# Mutational analysis of a minibinder against a DUF2190 family protein

The target is a DUF2190 family protein from the TACK group.

Target sequence: MEVYIMADNSGFPECEIGDLISSLTDSTVLNLEAEADITKGWPVYLSSDLKVSPCTGNENAIGIALQSVSAGQPCPVCVRGAVKVEAAGAITRGAAVQASANGKVAQLSDQAVDEGGTSTYTIYYARKLGIALCSASADGDQILILVGK

Starting binder sequence: ESLIERMERLIKEKLGMNPKVSEKGDDGLNIQIGGYSAESHRRFVEILRRAQADPQRFVELLREEQ

Co-folded model of the target and the binder:
Amino acid sequence: MEVYIMADNSGFPECEIGDLISSLTDSTVLNLEAEADITKGWPVYLSSDLKVSPCTGNENAIGIALQSVSAGQPCPVCVRGAVKVEAAGAITRGAAVQASANGKVAQLSDQAVDEGGTSTYTIYYARKLGIALCSASADGDQILILVGK
Amino acid sequence: ESLIERMERLIKEKLGMNPKVSEKGDDGLNIQIGGYSAESHRRFVEILRRAQADPQRFVELLREEQ
């Protein structure tokens, strides 16, 4: 019987998802009111002026929640810094990442349409949450990302 | 010269492609390329990957391309 054990490729096995790994002097954290319950380690986006909600897909995340909070409470959001996150699938070291469902982070998607020798690519600069500092092999792996828009 | 115009010029000059770059609302940039070989396409994709979804970095990498 095989049991898959999700990998922790972050280099910080004692830390949990949502922990800020970079020093406070090298990080930027904003306290923004939550408009919904937010779980530590989830990407968040501006759901109204100066307020954040947890991403449910590929919203234009501004950062990662550093603490779980209830709606109406201030949430510390890392908008620049290194944070431990859960991957939603394979991610190549150095790739741009975006928010994904279930509080996870995915490699930033693009689209190519190849018809008759032409191709279209999209640079989704607004969706870029940051850069993967290590790779993820599968959904559920833990990695470190450098948050920064 | 705008960022879009510079990007189109460099893609054509450095990679020999026929580019058309346009804004995708406030979300991103669309880059249509045509008139390419398998080699030039591979070079384009590699430069795009290295740009890490950053248009300014993409332009800088294009400028450095031989």

All structures and binding outcomes described here are computed, and none comes from an experiment.

## Helix 2, strand 2 and the adjoining loops

L48I, in binder helix 2, is predicted to be neutral. Leucine rests against target Y121 and I123, whereas isoleucine keeps I123 and trades Y121 for D110. Either aliphatic side chain seems to fit, and the starting design remains the parent sequence.

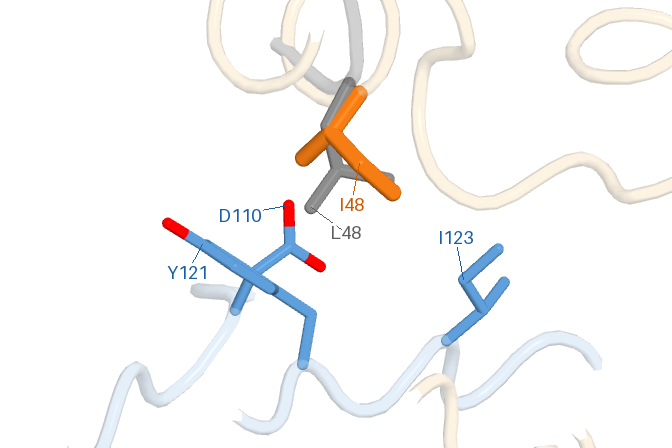
Binder L48I beside target D110, Y121 and I123, with the old side chain gray, the new one orange and target residues blue. In every panel, a dashed line is a polar contact in that particular model; the text follows the consensus of the predictions, so the two can differ.

Q52Y is strongly disfavored by the calculation. In the loop after helix 2, binder Q52 hydrogen-bonds to the backbone of target G94, bonds through its own backbone to target K128, and touches target I131. The mutant cannot be placed reliably on the target, possibly because the aromatic ring is too bulky for this site.

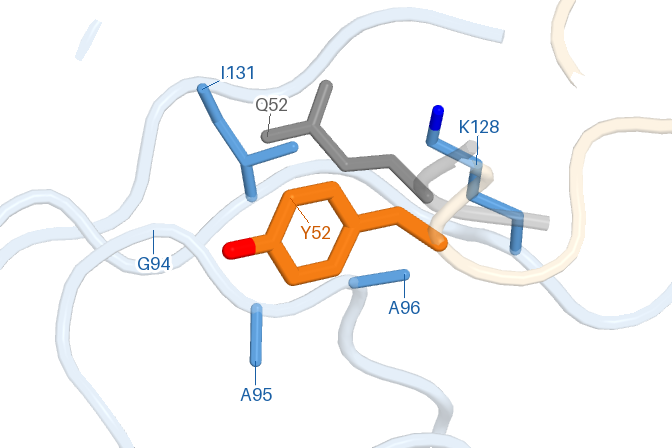
Binder Q52Y with target G94, A95, A96, K128 and I131.

N30L ranks level with the parent sequence and is not retained. This strand 2 position gives up a hydrogen bond to target T122 for a nonpolar contact with target T120, apparently an even exchange.

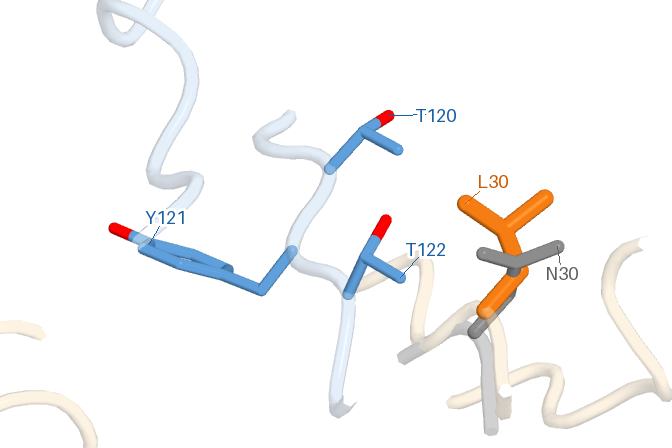
Binder N30L with target T120, Y121 and T122.

The D26E+Y36N+Q52M mutant is expected to be a weaker binder. Of these loop residues, D26 only grazes target Y125 and A126, while Y36 lies against target G117 and T118 and hydrogen-bonds to S119. Methionine lacks the amide of binder Q52, but the mutant has no dependable binding geometry, and the loss cannot be assigned to any one mutation.

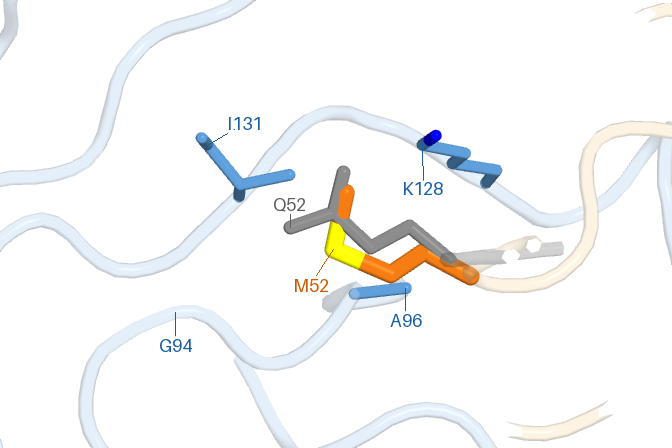
Binder Q52M with target G94, A96, K128 and I131.

For Y36L, the predicted effect is negligible, and tyrosine stays. Leucine holds none of the contacts with target G117, T118 and S119, which suggests that they contribute little in this background.

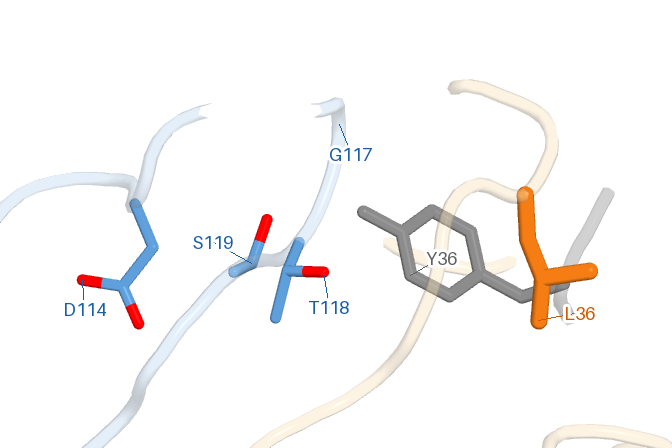
Binder Y36L with target D114, G117, T118 and S119.

Q52N is predicted to be beneficial. Asparagine preserves the hydrogen bonds to target G94 and K128, adds one to the backbone of target A96, and sits against A95 and A96 instead of I131. Shorter by a methylene group, it probably positions its amide better along this stretch of target backbone. Q52N enters the parent sequence.

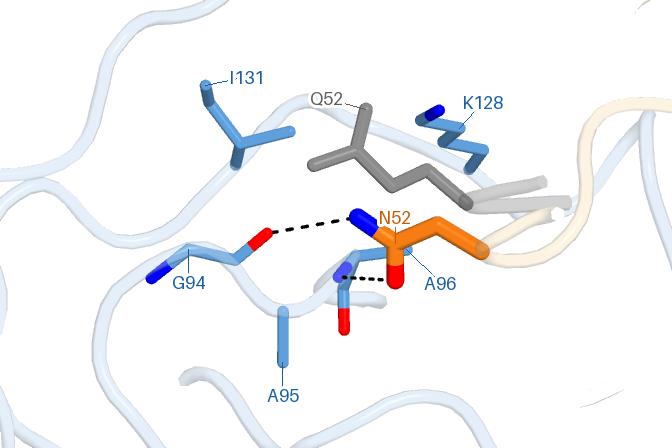
Binder Q52N with target G94, A95, A96, K128 and I131.

## Around target residues 114 to 122

I33V leaves the ranking essentially unchanged and is not adopted. Valine maintains the backbone pairing and packing of strand 2 with target S119 but no longer reaches target Y121. Meanwhile, binder H41 gains a hydrogen bond to target S119.

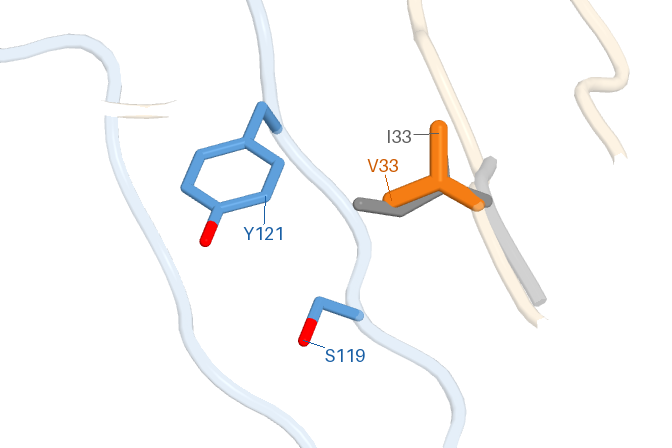
Binder I33V with target S119 and Y121.

The I33V+G34S+H41K mutant is expected to be a stronger binder. In helix 2, H41 hydrogen-bonds to target Y121, whereas K41 forms a salt bridge with target D114 and a hydrogen bond to target S119. Binder V33 again loses target Y121, and S34, like the glycine it replaces, only skims target G117 and T118. The new charge pair is a plausible cause, although this mutant alone cannot separate the mutations. All three join the parent sequence.

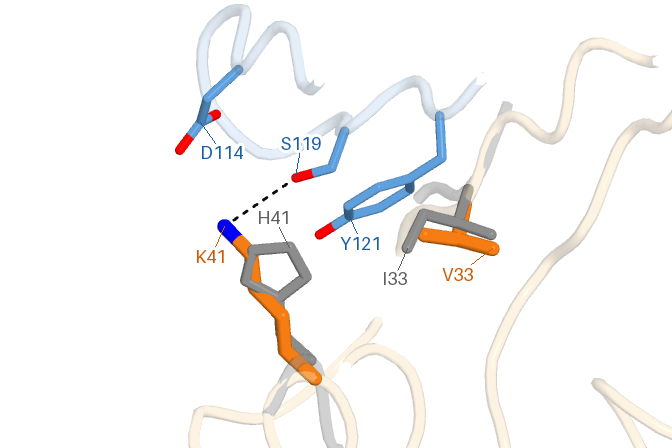
Binder I33V and H41K with target D114, S119 and Y121.

Y36F is predicted to be neutral and is not carried forward. The ring still lies against target G117 and S119, and the hydrogen bond to S119, lost with the hydroxyl, appears dispensable.

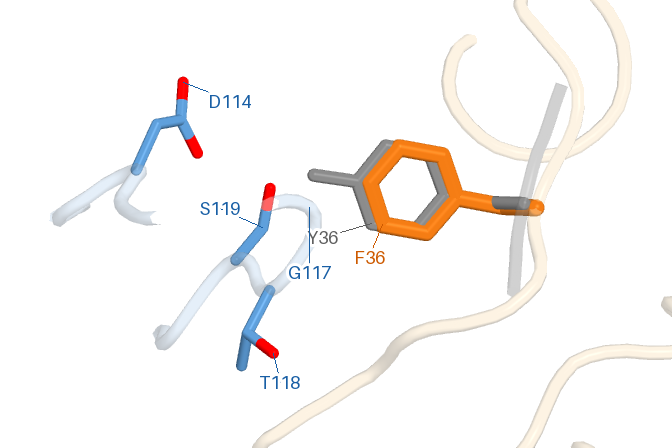
Binder Y36F with target D114, G117, T118 and S119.

N30R ranks higher and becomes part of the parent sequence. Arginine gives up the hydrogen bond to target T122 and lies against target T120. Binder Q32 moves from target T118 to pack and hydrogen-bond with T120, while binder L48 loses a contact with target D110. Leucine at position 30 also reaches T120, without benefit in the starting background, so the gain may owe more to the repositioned Q32 than to the direct contact.

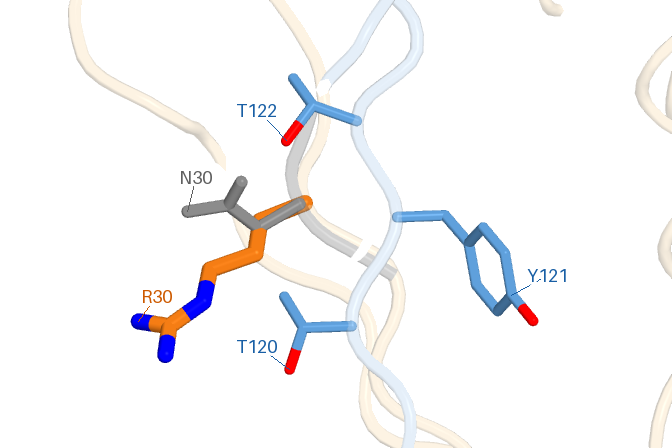
Binder N30R with target T120, Y121 and T122.

## Binder strand 1

The predicted effect of K24E is negative. Glutamate keeps the lysine's contact with target Y124 and adds T122, and binder D27 gains a backbone hydrogen bond to target Y125. However, D27 loses its packing with Y124, and binder P55 and F58 come away from target I123. The charge reversal may shift the binder enough to loosen this hydrophobic patch.

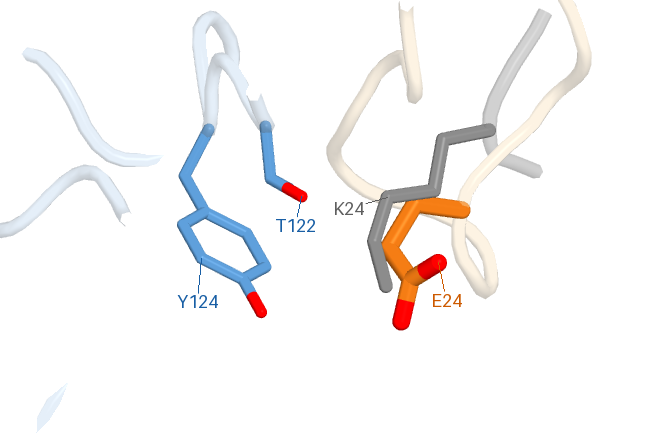
Binder K24E with target T122 and Y124.

S22V ranks far lower than the parent sequence. Neither serine nor valine makes a lasting contact with the target, yet packing is lost between binder K24 and target Y124 and between binder Q32 and target T120. An indirect effect on the binder's sheet is possible, but the contacts do not readily explain so large a drop.

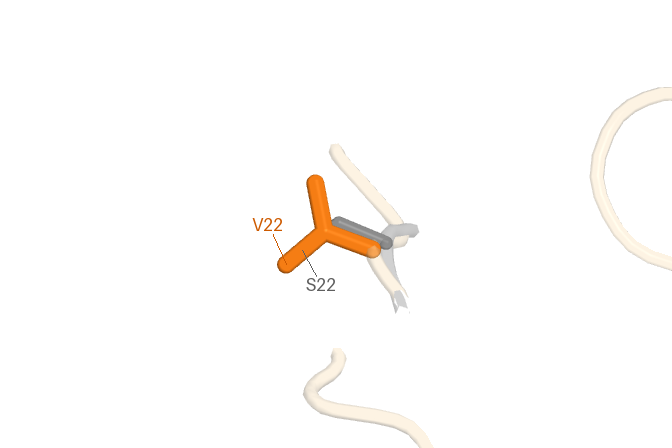
Binder S22V, with no target residue close enough to be drawn.

E23P is predicted to be deleterious. Neither residue engages the target, and the only contact change, an added backbone hydrogen bond between binder D27 and target Y125, does not account for the result. Proline lacks an amide hydrogen and restricts the backbone, so it may destabilize strand 1.

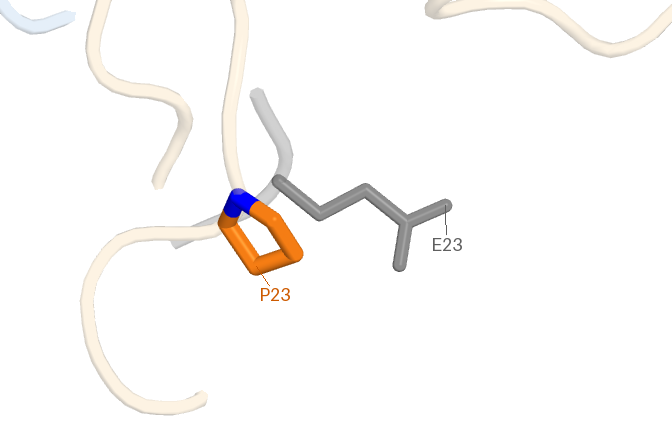
Binder E23P, with no target residue within drawing range.

## The paired strand and its flanking contacts

The D54F mutant is expected to be a much weaker binder. The loop aspartate makes only glancing contact with target I123 and K128, whereas phenylalanine leans on K128. Binder K24 gains a hydrogen bond to target Y124, but binder Q32 loses its bond to target T120, and binder Y36 leaves target G117. Aspartate may suit the nearby positive charge better, or help shape the turn into helix 3.

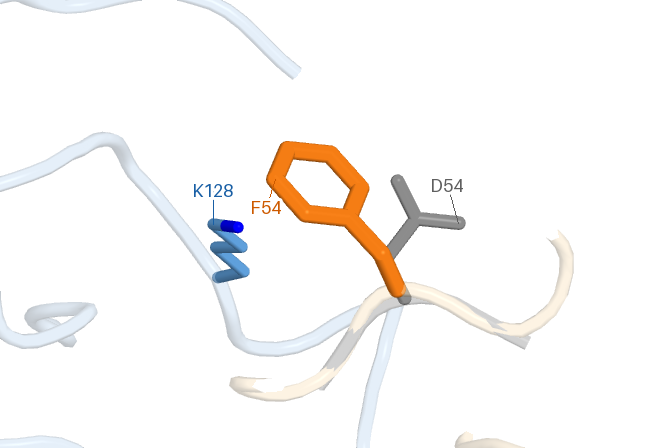
Binder D54F with target K128.

The reversion K41H is strongly disfavored by the calculation. Histidine hydrogen-bonds to target S119 and Y121, but the salt bridge with target D114 disappears. This mutant isolates position 41 and supports the inference that the long, charged lysine is important to the earlier triple mutant's gain.

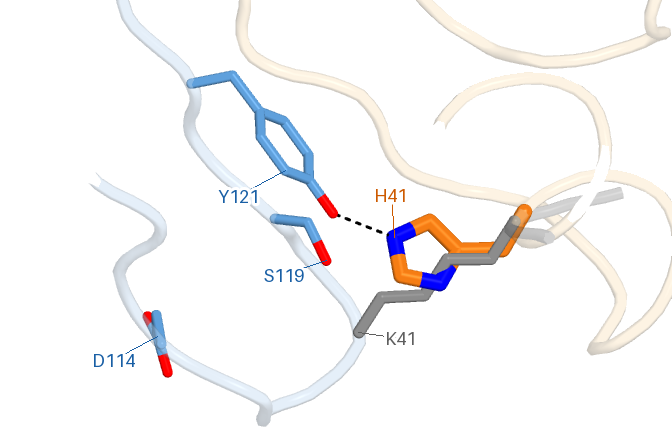
Binder K41H with target D114, S119 and Y121.

D26E has no appreciable predicted effect and is not kept. Both acids stay at the rim, with aspartate brushing target N60 and A126, and glutamate Y125 and A126. Binder D27 gains hydrogen bonds to target N60 and Y125 without evident benefit. Although the background differs, this points to Y36N, Q52M or both as the likelier liability in D26E+Y36N+Q52M.

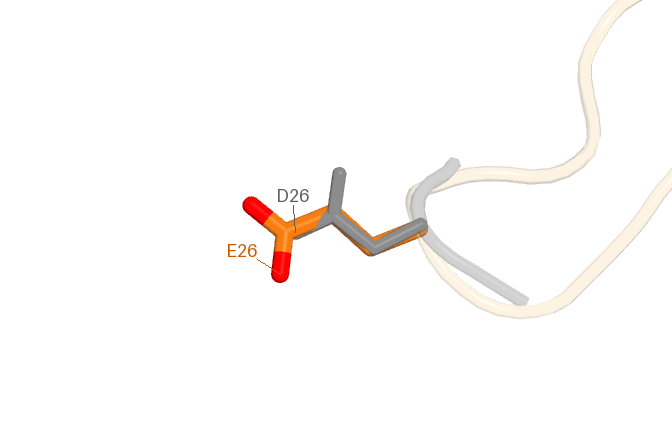
Binder D26E, with no target residue near enough to be shown.

I31P is predicted to be highly deleterious. In the model, proline retains a backbone hydrogen bond with target Y121 and contact with target I123. Further along the binder, however, Q32 disengages from target T120 and Y36 from target G117. Proline can accept a backbone hydrogen bond but cannot donate one, and it probably distorts the middle of the paired strand.

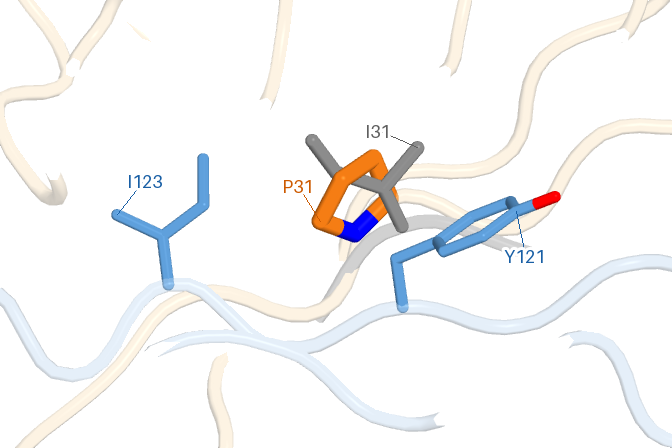
Binder I31P with target Y121 and I123.

## The interface as a whole

The best design carries N30R+I33V+G34S+H41K+Q52N. It ranks far higher than the starting sequence, and its interface is predicted with confidence.

Final binder sequence: ESLIERMERLIKEKLGMNPKVSEKGDDGLRIQVSGYSAESKRRFVEILRRANADPQRFVELLREEQ

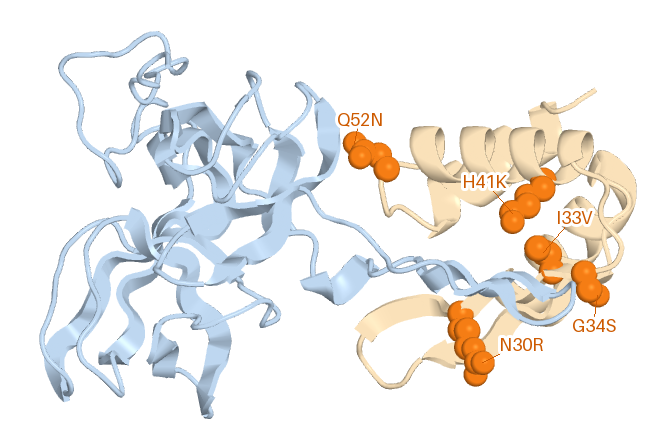
The final complex, with the target pale blue, the binder pale orange and side chains that differ from the start as orange spheres.

The predictions favor a binder that pairs a strand with target residues 119 to 126. The backbones of binder V33, I31, L29 and D27 bond to target S119, Y121, I123 and A126, respectively. Hydrophobic side chains cover this segment: binder F44, V45 and L48 meet target Y121, binder I31, L48, P55 and F58 surround target I123, and binder L29 and P55 touch target Y125.

Around this core, the calculation prefers specific polar residues: lysine at binder position 41 to reach target D114, and the short amide of asparagine at 52 for the backbone of target G94 and A96. It also favors arginine at 30, alongside binder Q32, over target T120. Binder D27 supplies a salt bridge to target R127, although no mutant tests it. Positions 26, 33, 36 and 48 tolerate the single substitutions examined.

The predictions argue against proline at binder strand positions 23 and 31, aromatic residues at 52 and 54, histidine at 41, glutamate at 24 and valine at 22. Some of these sites scarcely meet the target, so residues that may support the binder's own shape deserve as much care as those in the interface.